# Side-chain chemistry of a minibinder against a Rhodococcus DUF664 protein

The site on this DUF664 domain-containing protein from Rhodococcus mixes aromatic and aliphatic side chains with charged ones, mostly on helices. A binder must cover the nonpolar surface without stripping water from charges that it leaves unpaired. The starting design is a 90-residue minibinder that meets the site mainly through its second and third helices.

Target sequence: MMVGSFDVGLADERTQLDAFVEEYRSDLEVVLDGLTEEQACRRLVPSATTLLGLVKHVTWMQRVWFEECIGGTSRLELGLVQSPEESFRLDAADTVSTVMESYRVACESARTLVN

Starting binder: SRDKRRGLFQEFAEAALEAMTRVMKNGSGDDATLAYLVILEMTKIDLVLIRFLRDDGDDDDDDDDVEILDSFESIFKLWDEFAQEFKRRR

Here is the predicted structure of the unmutated complex.
Amino acid sequence: MMVGSFDVGLADERTQLDAFVEEYRSDLEVVLDGLTEEQACRRLVPSATTLLGLVKHVTWMQRVWFEECIGGTSRLELGLVQSPEESFRLDAADTVSTVMESYRVACESARTLVN
Amino acid sequence: SRDKRRGLFQEFAEAALEAMTRVMKNGSGDDATLAYLVILEMTKIDLVLIRFLRDDGDDDDDDDDVEILDSFESIFKLWDEFAQEFKRRR
């Protein structure tokens, strides 16, 4: 079964994995819809975890696993924080829109790398 | 309800850890397949957690949400540590 432009014979398992990953990526792109910035940035626990921070963390995971582990560019060269704890941290300029855009960009980078 | 939610999240977190273990034990394939498996499980976990916490009707005093979140934070850290160790081994 062909899926886009990829080699069908070698990509059957990856085609199935890609479909599941893309379904979840698509769902995550809209997961904060309807929230105010205050709601997205509210601390859920004393450790400062927030809903927006969870999206920042998964964005960081995309870049670590695809851009660093697959692509071979170190997280230092990519400008990524070094630890998972730092990946949850909100910067003053972060908004739902800018963080979600970063997520979409990271997903597209991952797609390009696994061609 | 709360106990059911906690049980569901705990069961899901354990499944994600088992999936990671399987990938690390049997991941002799290419790196792209490994990355797909990891990101599949991590995105699933984040999505479920965000949906639960954003739409949860529980009040802010519910200690169950804290315990559930702490469990997932530990899993996130473990997956991140595996990524760094995996890169070092290759």

All structures and binding changes here come from computed assessments of predicted interfaces, and none is measured. Each step modifies the running best and is compared with it.

## Step 1: K44A/I50E/K77E

With K44A/I50E/K77E, computed binding goes down sharply, and no reliable pose emerges. Binder Ile50 normally rests on target Val31 and Leu54, where burying a carboxylate is probably costly. Alanine also removes the chain that binder Lys44 lays against target Tyr24.

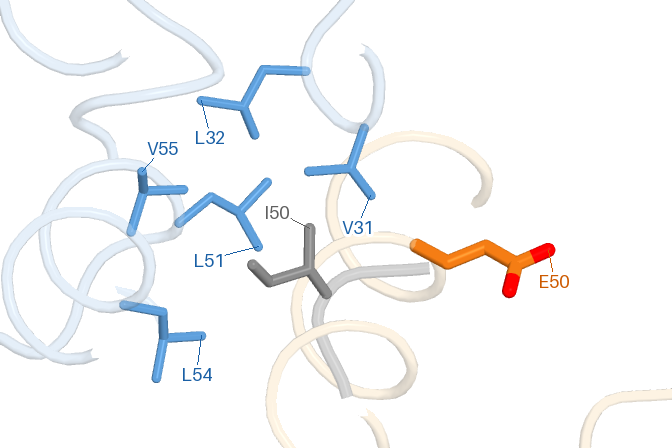
I50E laid onto the earlier pose near target Val31 and Leu54, with the old side chain gray, the new one orange and target residues blue. Throughout, dashed lines are the polar contacts of just the one model drawn; the text goes by what most predictions agree on, which may be fewer bonds.

## Step 2: I50V/L69R/F76M

I50V/L69R/F76M ranks far worse and cannot be placed with confidence. Three nonpolar contacts may suffer together: binder Ile50 on target Val31 and Leu54, binder Leu69 on target Val45 and Thr49, and binder Phe76 on target His57 and Phe88.

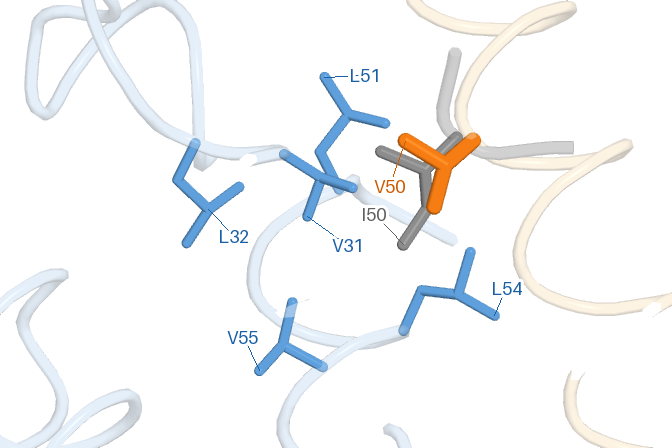
I50V beside target Val31, Leu51 and Leu54.

## Step 3: L40K/L47Y/A83I

The predicted effect of L40K/L47Y/A83I is strongly negative. Binder Leu47 sits among target Tyr24, Asp27, Leu28 and Val31, where tyrosine may be too bulky. Without a dependable pose, the cause stays open.

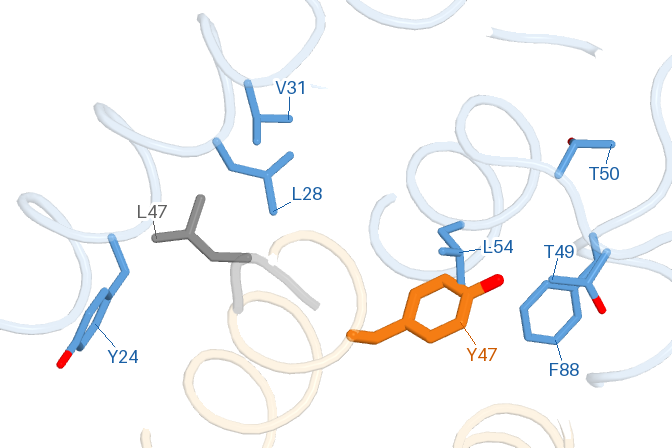
L47Y laid onto the earlier pose near target Tyr24, Leu28 and Val31.

## Step 4: Y36M/K44W/Q84D

Y36M/K44W/Q84D is a much poorer predicted binder, with uncertain geometry. Methionine cannot reproduce the hydrogen bond from binder Tyr36 to target Asp18, and tryptophan adds bulk beside target Tyr24, but neither effect is tested alone.

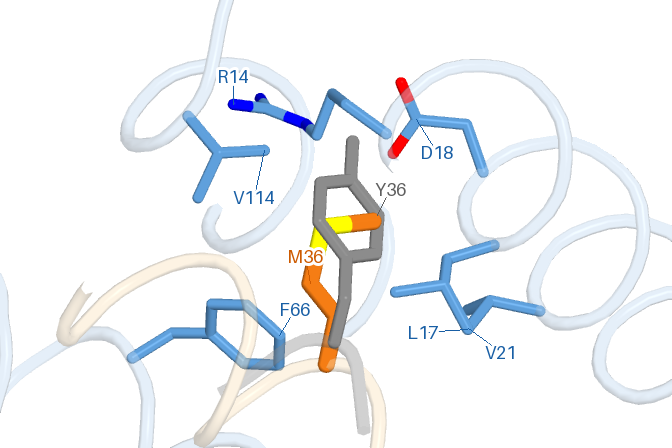
Y36M among target Arg14, Leu17, Asp18 and Val21.

## Step 5: L40F/L47H/L53K

L40F/L47H/L53K is far inferior by the score, and its placement is unresolved. The three binder leucines cover target residues including Phe20, Leu28 and Leu44, respectively. Rigid rings and a charged chain may match these surfaces poorly.

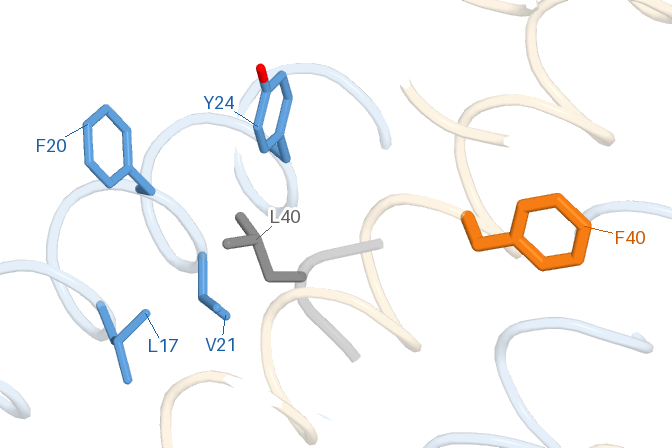
L40F laid onto the earlier pose near target Phe20, Val21 and Tyr24.

## Step 6: K44Y/L47I

For K44Y/L47I, computed binding goes down steeply, leaving no trustworthy complex. Both original binder residues touch target Tyr24. Isoleucine retains leucine's nonpolar character, so its different branching, the new ring at binder position 44, or both may be responsible.

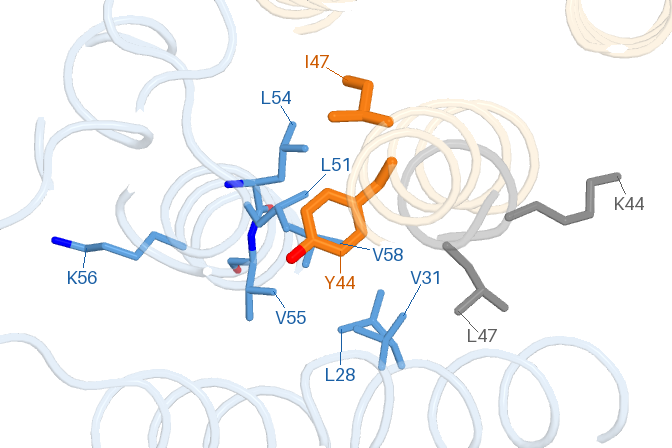
L47I and K44Y laid onto the earlier pose, with target Leu28, Val31 and Leu54.

## Step 7: R51F/D80N/A83L

R51F/D80N/A83L ranks far worse, without a settled pose. Phenylalanine cannot keep the salt bridge from binder Arg51 to target Asp27. The other changes neutralize a side chain lying on target Trp60 and Pro84 and enlarge one facing target Trp65.

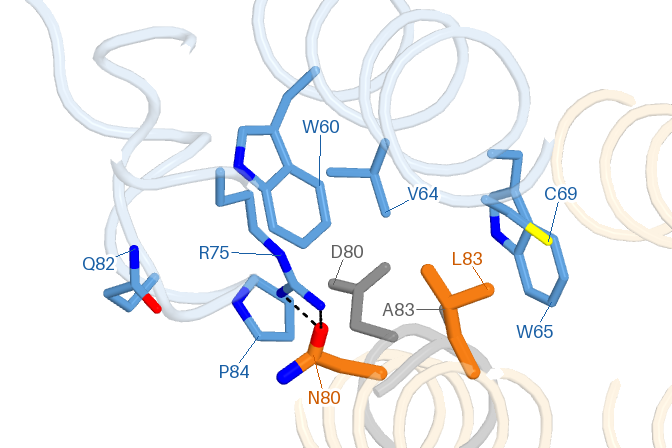
D80N and A83L near target Trp60, Trp65 and Pro84.

## Step 8: A35V/L47E/D80F

A35V/L47E/D80F has a large negative predicted effect, and its contacts cannot be assigned. In the starting geometry, binder Glu47 would bring a charge near both the target's acidic Asp27 and its nonpolar Leu28, a plausible penalty.

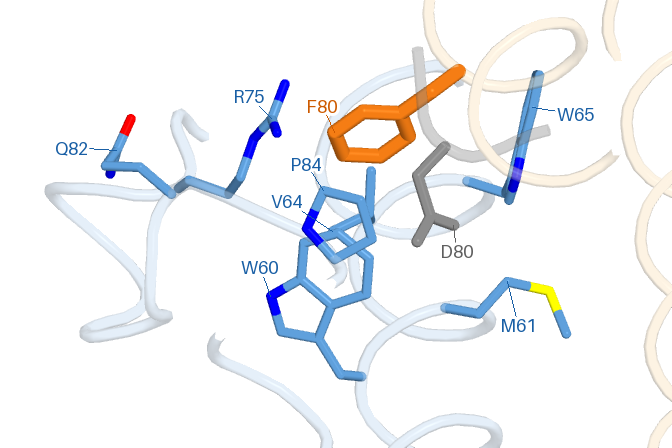
D80F near target Trp60, Arg75 and Pro84.

## Step 9: D30Y/L49A

D30Y/L49A gives a much poorer predicted binder with no convincing pose. Tyrosine removes the charge that pairs binder Asp30 with target Arg14. Binder Leu49 has no persistent target contact, so any effect of shortening it may be indirect.

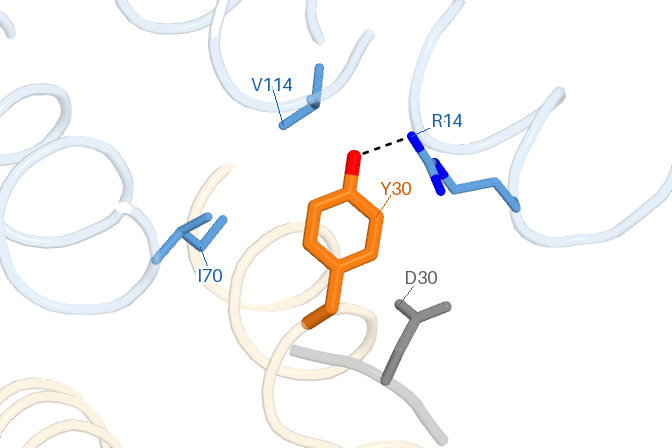
D30Y with target Arg14, Ile70 and Val114.

## Step 10: A35V/K77E

With A35V/K77E, computed binding goes up, and this variant replaces the starting design as the running best. Binder Val35 keeps alanine's contacts with target Phe66 and Ile70 and also reaches Trp65, plausibly filling nonpolar space. Binder Glu77 rests on target Pro84, whereas lysine only grazes target Glu85. Both changes appear in earlier losing combinations, which suggests that their companions cause those losses.

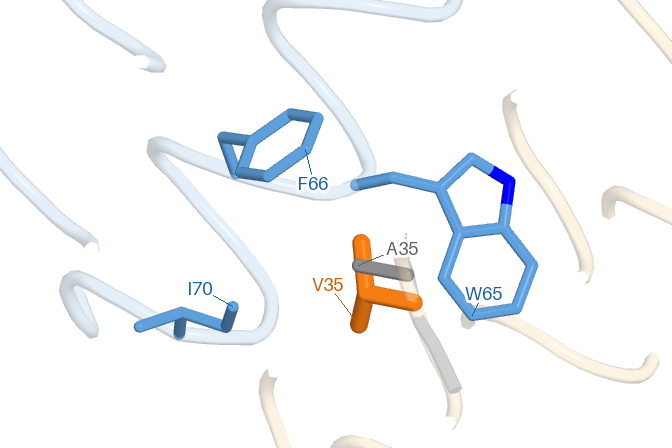
A35V against target Trp65, Phe66 and Ile70.

## Step 11: Y36L/G57V/W79F

Y36L/G57V/W79F ranks better and is carried forward. Binder Leu36 gives up the hydrogen bond to target Asp18 but stays on Arg14, Leu17, Val21 and Phe66. Where glycine makes no lasting contact, binder loop residue Val57 meets target Gln39, Leu44 and Leu51 and forms a backbone hydrogen bond to Arg42. Binder Phe79 settles onto target Met61, which tryptophan only brushes. The added packing may outweigh the lost polar contacts, which include binder Asp30's salt bridge.

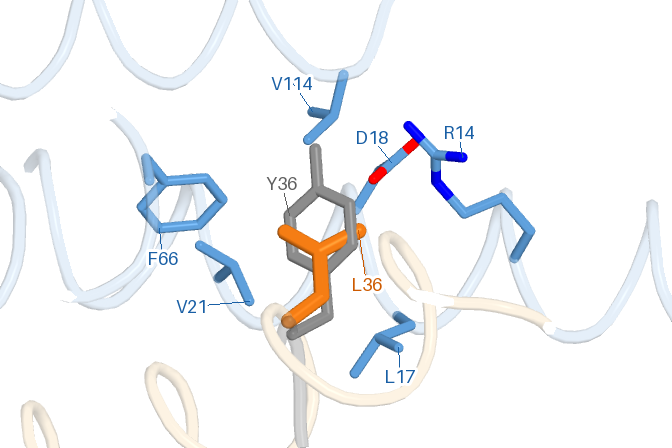
Y36L among target Arg14, Leu17, Asp18 and Phe66.

## Step 12: D30E/L47K

D30E/L47K is inferior by the score. Binder Glu30 restores the salt bridge to target Arg14, but binder Lys47 loses leucine's packing on target Asp27, Leu28 and Val31 and scarcely reaches Tyr24. The recovered ion pair apparently cannot repay that loss.

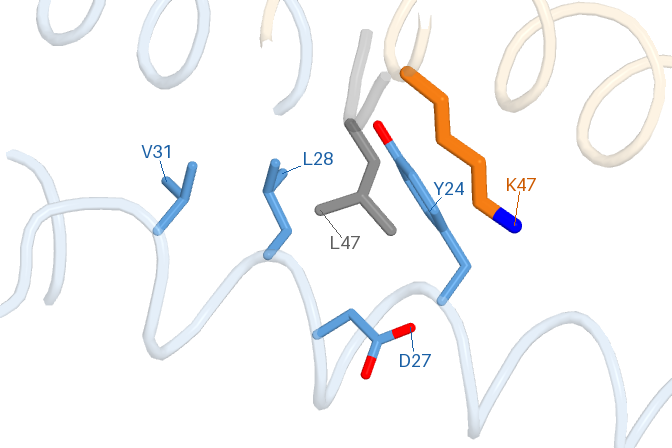
L47K near target Tyr24, Asp27, Leu28 and Val31.

## Step 13: D31N/R51S/D80Y

The predicted effect of D31N/R51S/D80Y is strongly negative, and no pose is credible. The changes remove the charges behind two salt bridges, binder Arg51 to target Asp27 and binder Asp80 to target Arg75, which may explain the decline.

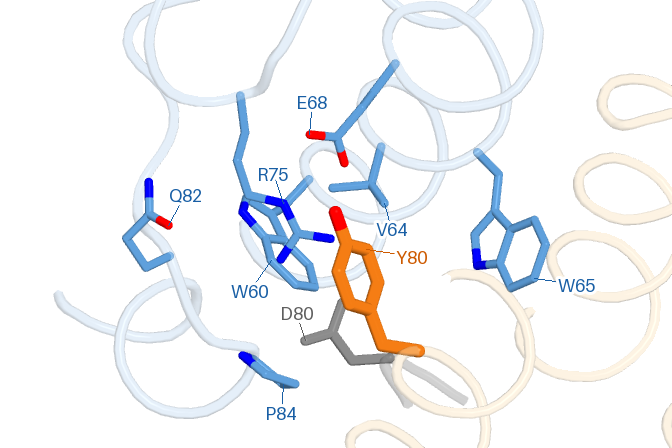
D80Y laid onto the earlier pose near target Trp60, Arg75 and Pro84.

## Step 14: V38A/L40K/E73R

V38A/L40K/E73R is a better predicted binder and becomes the running best. Binder Arg73 pairs with target Glu85, a likely advantage over a glutamate with no stable contact. Binder Ala38 still touches target Trp65. Binder Lys40 loses target Val21 but keeps Leu17, Phe20 and Tyr24, presumably through its methylene groups. L40K is thus tolerated here, despite its presence in step 3.

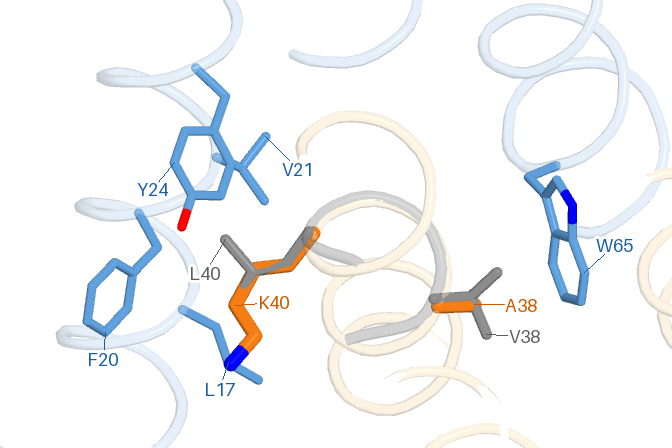
L40K and V38A with target Leu17, Phe20, Tyr24 and Trp65.

## Step 15: K44M/R54Y/R73A

After K44M/R54Y/R73A, computed binding goes down. Binder Arg54 hydrogen-bonds to the backbone of target Val31 and Asp33, whereas tyrosine keeps only the packing on target Leu51. Binder Met44 leaves target Tyr24, and binder Ala73 cannot pair with target Glu85. Any of these losses could contribute.

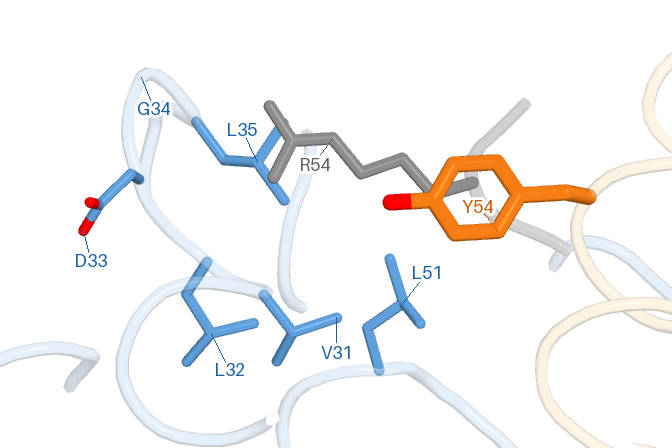
R54Y near target Val31, Asp33 and Leu51.

## Step 16: D65Q/L69D/D80K

D65Q/L69D/D80K ranks far worse. Binder Gln65 gains a hydrogen bond to the backbone of target Leu44, and binder Asp69 gains one to target Ser47. However, that aspartate puts a charge against target Val45, while binder Lys80 abandons target Trp60 and Arg75 for Glu85. The new polar contacts seem poor substitutes for the old fit.

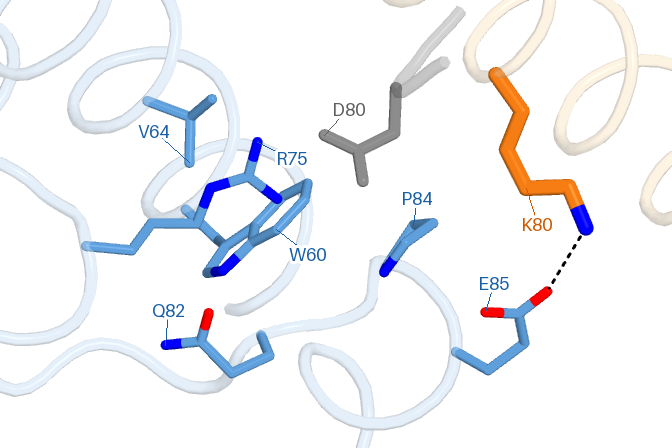
D80K among target Trp60, Arg75, Pro84 and Glu85.

## Step 17: L37K/T43L/R54K

L37K/T43L/R54K is superior by the score and is kept. Binder Lys37 retains contact with target Leu17 and adds a salt bridge to Glu13, which binder Arg22 relinquishes. Binder Leu43 extends threonine's contact with target Tyr24 to Leu28 and Gln62, probably improving burial. Binder Lys54 preserves arginine's hydrogen bonds to the target backbone, suggesting that either donor serves.

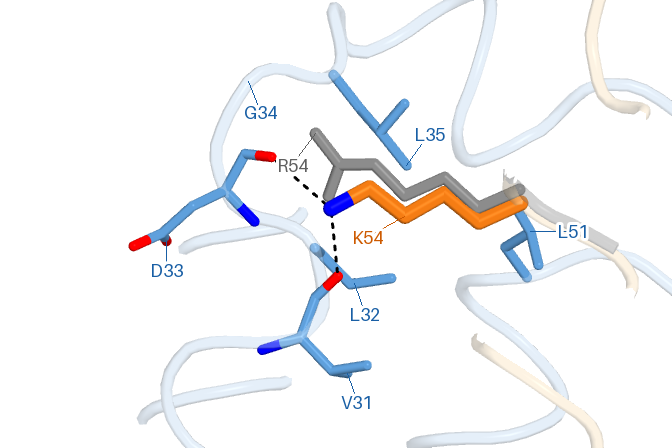
R54K beside target Val31, Asp33, Leu35 and Leu51.

## Step 18: V35Y/K37M

V35Y/K37M is a poorer predicted binder. Binder Tyr35 trades target Phe66 for Cys69, perhaps because the ring cannot sit where valine does. Binder Met37 stays on target Leu17 but forfeits the salt bridge to Glu13.

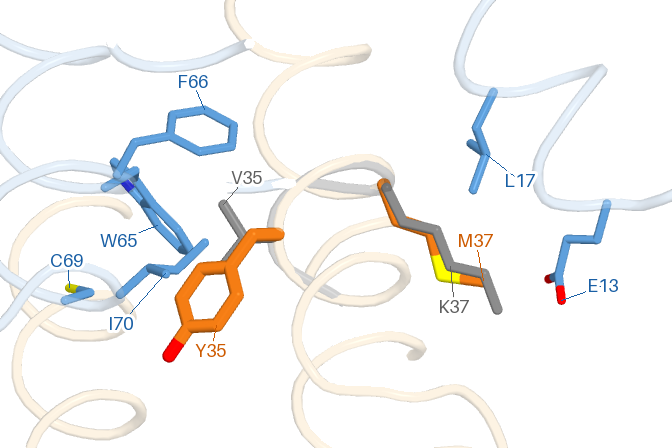
V35Y and K37M with target Glu13, Leu17, Phe66 and Cys69.

## The accumulated changes

The overall best comes from step 17 and ranks far better than the start, with a confident predicted interface. It carries A35V/Y36L/L37K/V38A/L40K/T43L/R54K/G57V/E73R/K77E/W79F.

Final binder: SRDKRRGLFQEFAEAALEAMTRVMKNGSGDDATLVLKAIKEMLKIDLVLIRFLKDDVDDDDDDDDVEILDSFRSIFELFDEFAQEFKRRR

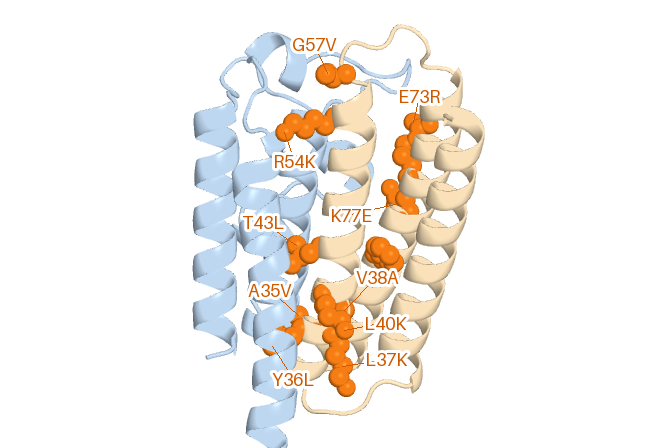
The final complex, with the target pale blue, the binder pale orange and side chains that differ from the start as orange spheres.

Because the changes come in groups, preferences at single positions remain inferences. The predictions favor an aliphatic face on the binder's second helix. Its Val35, Leu36 and Ile39 gather around target Trp65 and Phe66, while its Leu43, Leu47 and Ile50 cover target Tyr24, Leu28, Val31 and Leu54. Binder Val57, Leu69 and Phe76 extend the nonpolar contact through the loop and third helix.

Around this face, the predictions favor charges with partners: binder Lys37, Arg51, Asp80 and Lys87 pair with target Glu13, Asp27, Arg75 and Glu68, respectively. Binder position 54 suits a long, basic hydrogen-bond donor, and lysines at binder positions 40 and 44 can lie along target Tyr24.

The predictions disfavor combinations that put charge at binder positions 47, 50 or 69, or tyrosine at 35 or 54. Every variant that replaces binder Lys44, Leu47, Ile50, Arg51, Leu69 or Asp80 ranks worse, so these residues are best retained while modest nonpolar bulk and complementary charges are added around them.